# Side-chain choices in a minibinder for a LuxR-type domain

The target is an HTH luxR-type domain-containing protein from Pseudomonas, or possibly one domain of it. Helix-turn-helix domains of this family typically bind DNA. The site is a mostly helical surface with flanking loops, mixing small polar side chains, an exposed phenylalanine and several positive charges.

Target sequence: MNNSIRTRESLYANPAHPLPQPMPTLTKKEQEILEWCARGKTSAEIALILNRSETTINFHMSNLRTKFDVTSRHAAVLKAIKLGLTLLP

The starting design is a helical minibinder of 93 residues: QTFAEEMEAALAEGGPAGQESVYATVMQMSLEDLKELSLKLLKKTLKTLEDFRNKHIEEEIAMGIPDLKEYEEIMSQFKKLIKMVKKAIKAAQ

Folding the sequences together gives this model.
């Protein structure tokens, strides 16, 4: 396959993350942040809870969205719930 | 739908959300992908990554760098991405 264009892999019909592993590997920080996001906390609130800057929280949130191959934090939370990686209602 | 379109949208968003979107977009790209972007777009991407990194540095210093290992990992990630974008710029001119 001589396809140098990665648009199909990155946007939405994207098999470049060919099948998400049944459980993407999350760092400890990513898991903590995901748990608070699942509870409805904003990045500003999570920053206060974890004693980190909001920018640091958003950095980790961006990495989470990449690992789940989604474009929003809500989608990341929903996918994590579907995969059993977090508790939620 | 292309990386170029995604990057243009992220840059147009601006502000902190735009910086995060630019970072996330670069995280998904290889050097080969970056070389397909225009020089103008690459320079804007680089500037935005550097601004995001610098904002992170300033905020971390203001807090006394609560977790040094985390800080170093984050800086290492920025360094990797910025280096890759700089390589793409050099290749374009």
């Amino acid at each position: 396959m001589n396809n140098s264009i990665r648009t199909r892999e990155s946007l939405y019909a994207n098999p470049a993350h060919p099948l998400p592993q049944p459980m993407p590997t999350l760092t400890k920080k990513e898991q903590e942040i995901l748990e608070w996001c699942a509870r409805g906390k904003t990045s500003a609130e999570i920053a206060l809870i974890l004693n980190r800057s909001e920018t640091t929280i958003n950095f980790h949130m961006s990495n989470l969205r990449t690992k789940f191959d989604v474009t929003s934090r809500h989608a990341a939370v929903l996918k994590a719930i579907k995969l059993g990686l977090t508790l939620l209602p | 739908q292309t990386f170029a379109e995604e990057m243009e949208a992220a840059l147009a968003e601006g502000g902190p959300a735009g910086q995060e979107s630019v970072y996330a977009t670069v995280m998904q790209m290889s050097l080969e992908d970056l070389k397909e972007l225009s020089l103008k777009l690459l320079k804007k991407t680089l500037k935005t990554l550097e601004d995001f990194r610098n904002k992170h540095i300033e905020e971390e210093i203001a807090m006394g760098i609560p977790d040094l290992k985390e800080y170093e990992e984050i800086m290492s990630q920025f360094k990797k991405l910025i280096k890759m974008v700089k390589k793409a710029i050099k290749a374009a001119q």

Every effect on binding described here comes from a computed interface score rather than an experiment, and the structures are computed too. Each variant is made from the running best and compared with it.

## E36V

What happens when valine replaces a glutamate in binder helix 3?

E36V scores about level with the starting design, which remains the running best. The glutamate only grazes target S4 and the valine makes no lasting contact, so little changes at the interface.

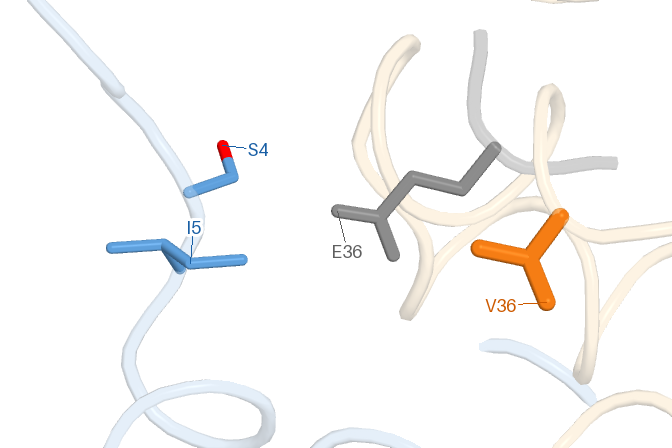
E36V near target S4 and I5, with the old side chain gray, the new one orange and target residues blue. Each close-up shows one of several predicted models, with close polar atoms joined by dashes; a bond that most other predictions lack is treated as absent in the text.

## H56F and E60N

How do a phenylalanine and an asparagine fare in binder helix 4?

Together, H56F and E60N are predicted to strengthen binding greatly, and both are carried forward. Binder F56 lies against target T55 and T56, as the histidine did, and its nonpolar ring may suit their methyl groups better. Binder N60 keeps the hydrogen bond to target T56 and adds one to S53. Farther away, binder E20 gains packing against target S62 and R65 and a salt bridge to R73. This variant cannot divide the credit between the edits.

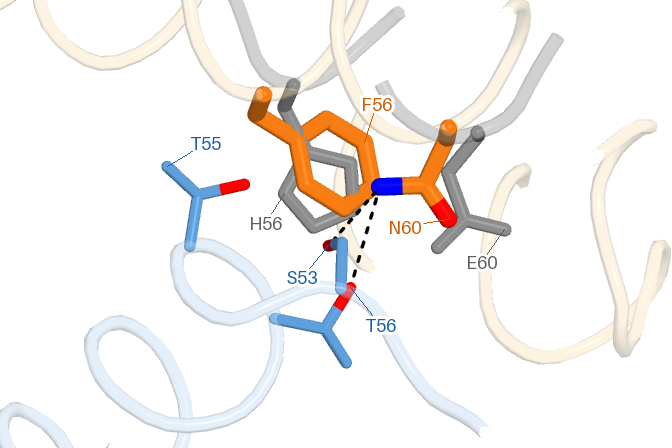
H56F and E60N beside target S53, T55 and T56.

## S30T

Does an extra methyl group in a binder loop matter?

S30T leaves predicted binding essentially unchanged and is set aside. The serine has no stable partner, while the threonine just brushes target R6. Binder D33 also gains packing against R6, without evident benefit.

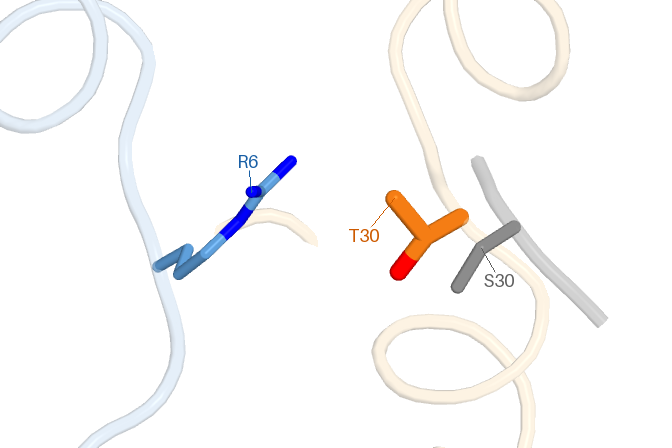
S30T near target R6.

## E36Q and E70D

What follows from neutralizing one binder glutamate and shortening another?

E36Q with E70D scores below the running best. Binder position 36 has no lasting contact either way. In helix 5, binder E70 forms salt bridges with target K29 and R52. Aspartate keeps the packing against target K29 and the hydrogen bond to H60 but loses those bridges, making its shorter reach the likelier cause.

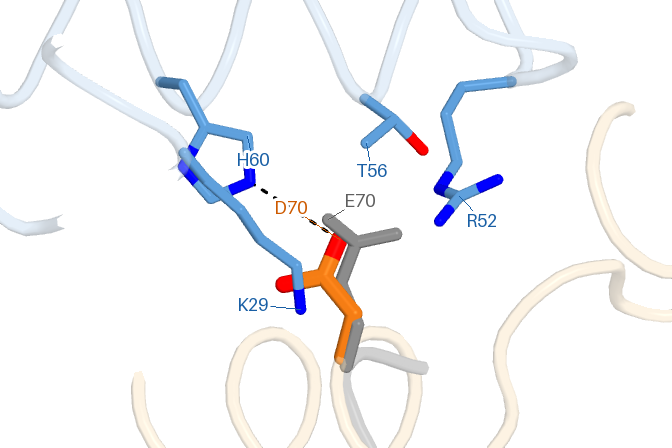
E70D among target K29, R52, T56 and H60.

## E36S

What does a small polar residue do at binder position 36?

E36S makes no appreciable difference to the score and is not kept. Neither side chain holds a target contact. Together with the valine result, this suggests a tolerant position outside the working interface.

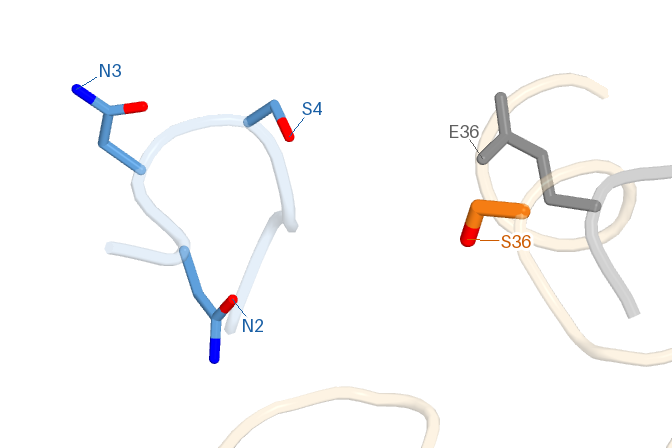
E36S with target N2, N3 and S4.

## T2E and Q77I

How does the binder respond to an acid near its N-terminus and an isoleucine in helix 5?

T2E and Q77I are predicted to weaken binding, so both are dropped. Binder position 2 loses a faint touch on target I5, while I77 rests on target F59 as the glutamine did. Helix 2 contacts also shift: binder E20 trades packing against target S62 and R65 for N58, and binder S21 loses its hydrogen bond to R65. The contacts do not reveal which edit is responsible.

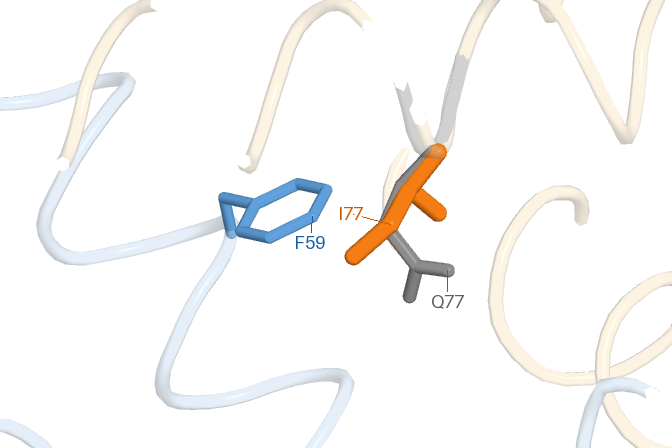
Q77I beside target F59, with the old binder laid onto the new pose.

## P66G and E70R

What if a binder loop proline becomes glycine while position 70 reverses its charge?

P66G with E70R scores far below the running best. The complex cannot be modelled reliably, so the new contacts are unknown. Arginine would put a positive charge where glutamate pairs with target K29 and R52, plausibly repelling them. Binder P66 only skims target N51 and R52, but glycine could also loosen the loop.

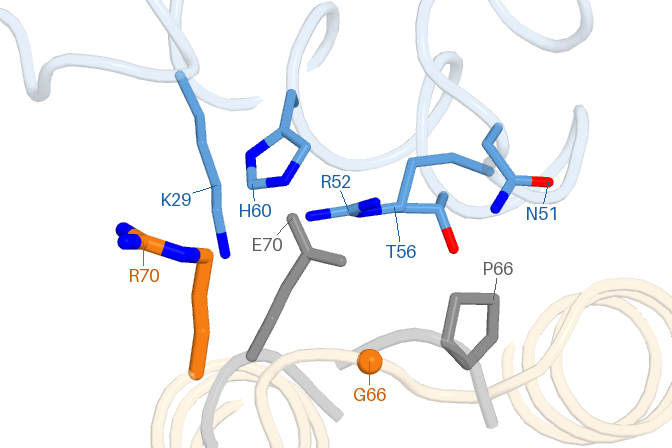
E70R and P66G laid onto the earlier design's pose, near target K29, N51, R52 and H60.

## S30T and E73Y

What comes of pairing the loop threonine with a tyrosine in binder helix 5?

S30T and E73Y are predicted to boost binding, and this variant becomes the running best. Binder E73 has no steady partner, whereas Y73 lays its aromatic ring against target F59. Binder T30 again grazes target R6, and binder P66 gains packing against target R52. Since S30T alone is neutral on the same background, the tyrosine probably supplies the gain.

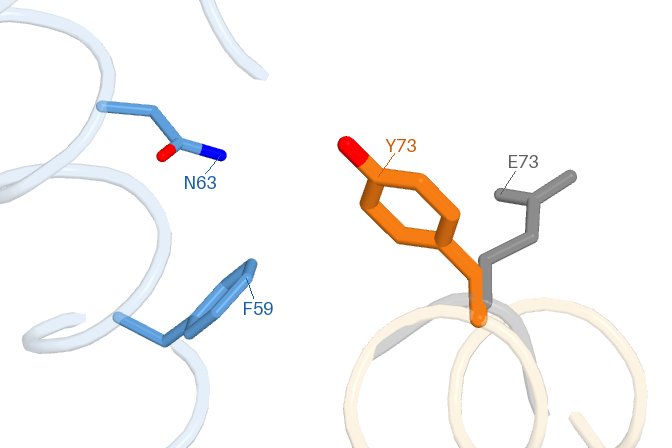
E73Y with target F59 and N63.

## M63Q and E70D

How does glutamine in binder helix 4 combine with aspartate in helix 5?

M63Q and E70D are predicted to diminish binding sharply. Binder M63 spreads across target N51, R52 and S53. Glutamine adds hydrogen bonds to the backbone of R52 and S53 but leaves N51. Binder D70 abandons target R52 for a salt bridge with K29. The new polar contacts apparently fail to compensate, though either edit could carry the cost.

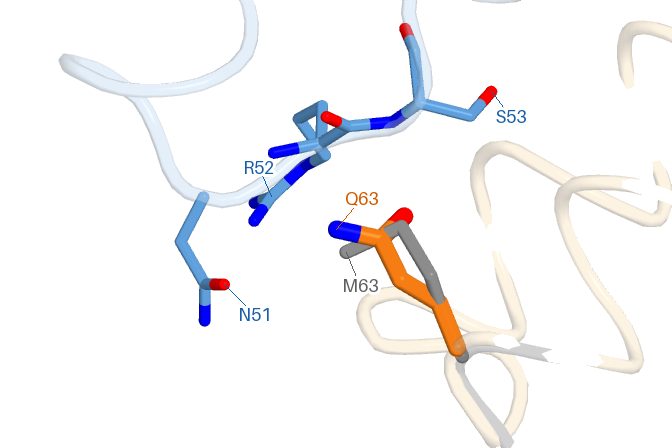
M63Q against target N51, R52 and S53.

## T2R and A24D

What is the effect of new charges near the binder's N-terminus and in helix 2?

The variant with T2R and A24D scores below the running best. Binder position 2 stays without a steady contact. Binder D24 gains a hydrogen bond to target S62 and a salt bridge to R65, but loses alanine's backbone hydrogen bond to target T66. Nearby, binder E20 gives up target S62 and R73 and turns to N58. The aspartate may be displacing a well-placed neighbor.

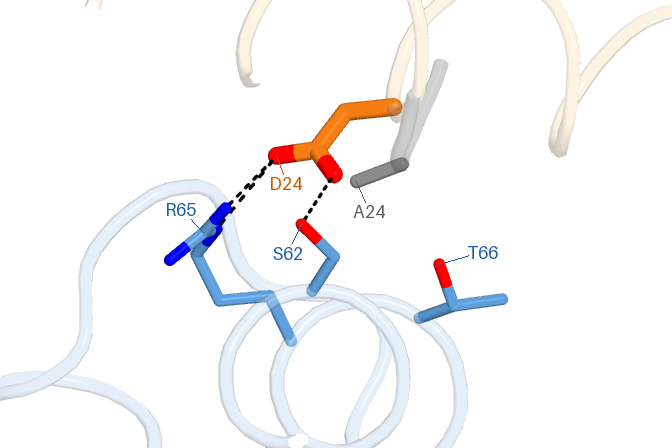
A24D beside target S62, R65 and T66.

## F56Q and E59D

Suppose binder helix 4 trades its ring at position 56 for an amide and shortens a glutamate: what results?

F56Q with E59D is predicted to weaken binding substantially. Binder Q56 bonds to the backbone of target T55 but no longer covers target T56. Binder D59 still hydrogen-bonds to T55, though without glutamate's bond to its backbone, and binder N60 loses target S53. Reduced nonpolar cover and shorter reach may both contribute.

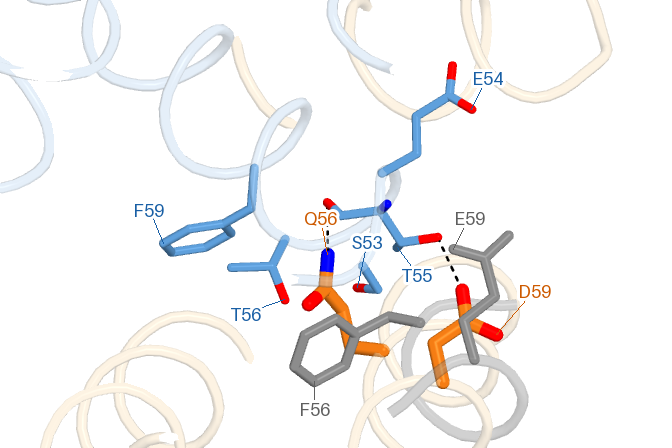
E59D and F56Q facing target S53, T55 and T56.

## M63E and E70N

What happens if a negative charge moves from binder position 70 to 63?

M63E with E70N scores far below the running best and yields no dependable model of the complex. Asparagine cannot reproduce the salt bridge to target R52, and glutamate is probably a poor substitute for methionine's packing along target N51 to S53. Both explanations rest on the old contacts alone.

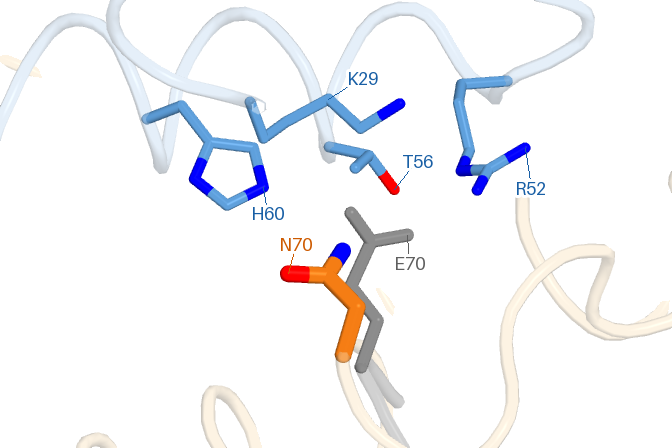
E70N laid onto the earlier design's pose, with target K29, R52, T56 and H60.

## A24G and F52Y

How much do a methyl removed from binder helix 2 and a hydroxyl added to helix 4 matter?

A24G and F52Y are predicted to diminish binding greatly. Binder G24 loses alanine's packing against target S62 and hardly reaches T66. Binder F52 sits against target N58 and F59, whereas tyrosine shifts to T55. Glycine may destabilize its helix and the hydroxyl may fit poorly, but their effects cannot be separated here.

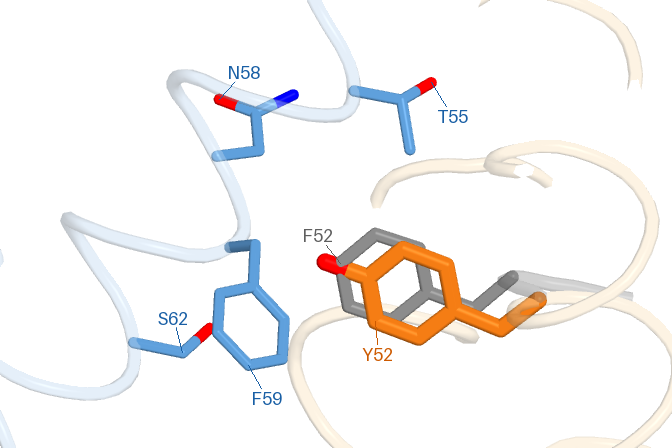
F52Y among target T55, N58, F59 and S62.

## D33L and F56R

What do leucine in binder helix 3 and arginine in helix 4 bring?

With D33L and F56R, the design scores far below the running best, and its placement on the target is uncertain. Before the edits, binder D33 touches target R6 and binder F56 covers target T55 and T56. Burying a charge against those threonines is plausibly costly, although the leucine may share the blame.

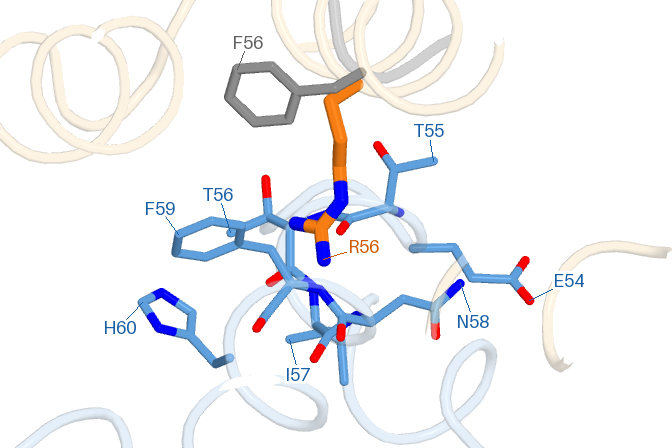
F56R laid onto the earlier design's pose, along target E54 to H60.

## Y23A

What happens when a tyrosine in binder helix 2 is cut back to alanine?

Y23A scores above the running best and takes its place. The tyrosine lies against target F59 and S62, while alanine scarcely meets S62. However, binder M27 now packs against target F59, S62 and N63, and binder Y73 leaves F59. Removing the ring seems to let the methionine settle in, so a residue can make contacts and still obstruct a better arrangement.

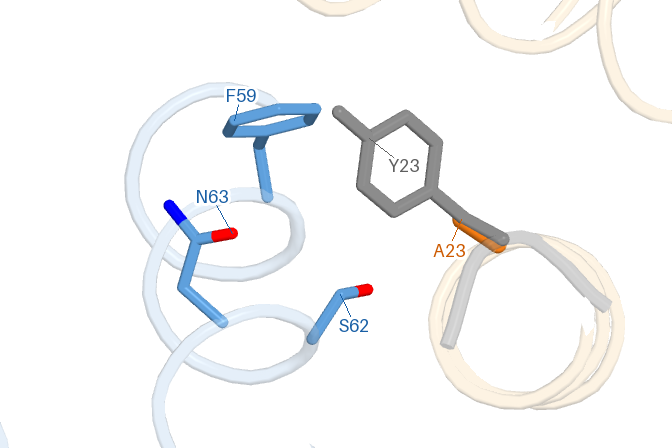
Y23A near target F59, S62 and N63.

## N60E and M84K

Does it matter if binder position 60 returns to glutamate while helix 5 gains a lysine?

N60E with M84K scores on a par with the running best, which stays. Either residue at binder position 60 hydrogen-bonds to target S53 and T56, and position 84 has no lasting contact. This hints that H56F drives the earlier gain with E60N, although the background now differs.

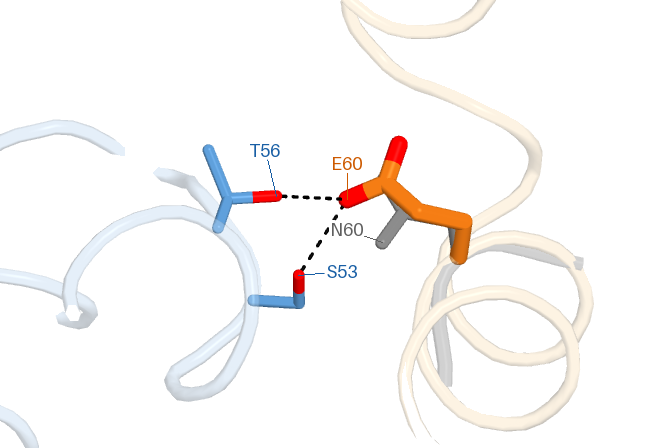
N60E beside target S53 and T56, with the old binder laid onto the new pose.

## E6D and A23R

How do a shorter acid in binder helix 1 and an arginine in helix 2 perform?

E6D and A23R are predicted to weaken binding markedly. Binder D6 loses glutamate's contact with target T71. Binder R23 reaches target N58, while binder E20 loses its hold on target M61 and S62. Renewed crowding at position 23 would agree with alanine's advantage over tyrosine, but E6D may contribute too.

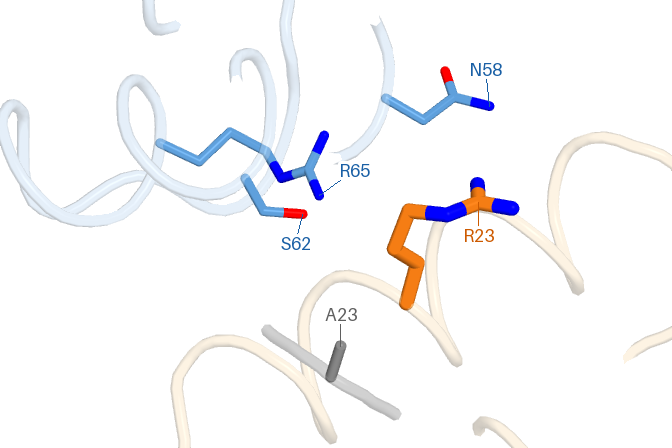
A23R near target N58, S62 and R65, with the old binder laid onto the new pose.

## The design with Y23A, S30T, H56F, E60N and E73Y

The overall best carries these five edits, scores far above the start and has a confidently predicted interface.

Its sequence: QTFAEEMEAALAEGGPAGQESVAATVMQMTLEDLKELSLKLLKKTLKTLEDFRNKFIEENIAMGIPDLKEYEYIMSQFKKLIKMVKKAIKAAQ

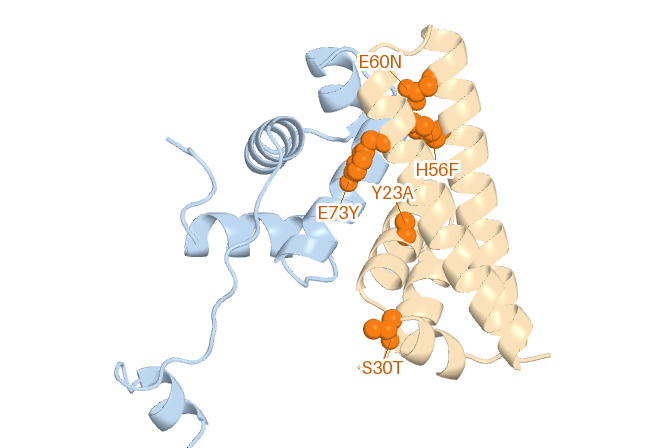
The whole final complex, with the target pale blue, the binder pale orange and side chains that differ from the start as orange spheres.

## What this target wants from a binder

In binder helix 4, the predictions favor nonpolar cover: F56 over target T55 and T56, F52 against target T55, N58 and F59, and M63 along target N51 to S53. Between them, binder E59 and either asparagine or glutamate at position 60 supply hydrogen bonds. In helix 5, they favor glutamate at position 70, which reaches target R52 and H60. Every variant replacing it scores lower, though always with a second edit.

In binder helix 2, alanines at positions 23 and 24 appear to leave room for M27 to meet target F59 and for E20 to pair with target R65 and R73. Binder I74, Q77 and F78 complete the packing around target F59. Binder Y73 probably helps when introduced, but its contact is absent from the final model. Positions 30, 36 and 84 tolerate the edits tried.

Mostly on the evidence of paired edits, the predictions argue against bulk at binder position 23, glycine or aspartate at 24, more polar residues at 52, 56 and 63, a shorter acid at 59, and shortening, neutralizing or reversing the acid at 70.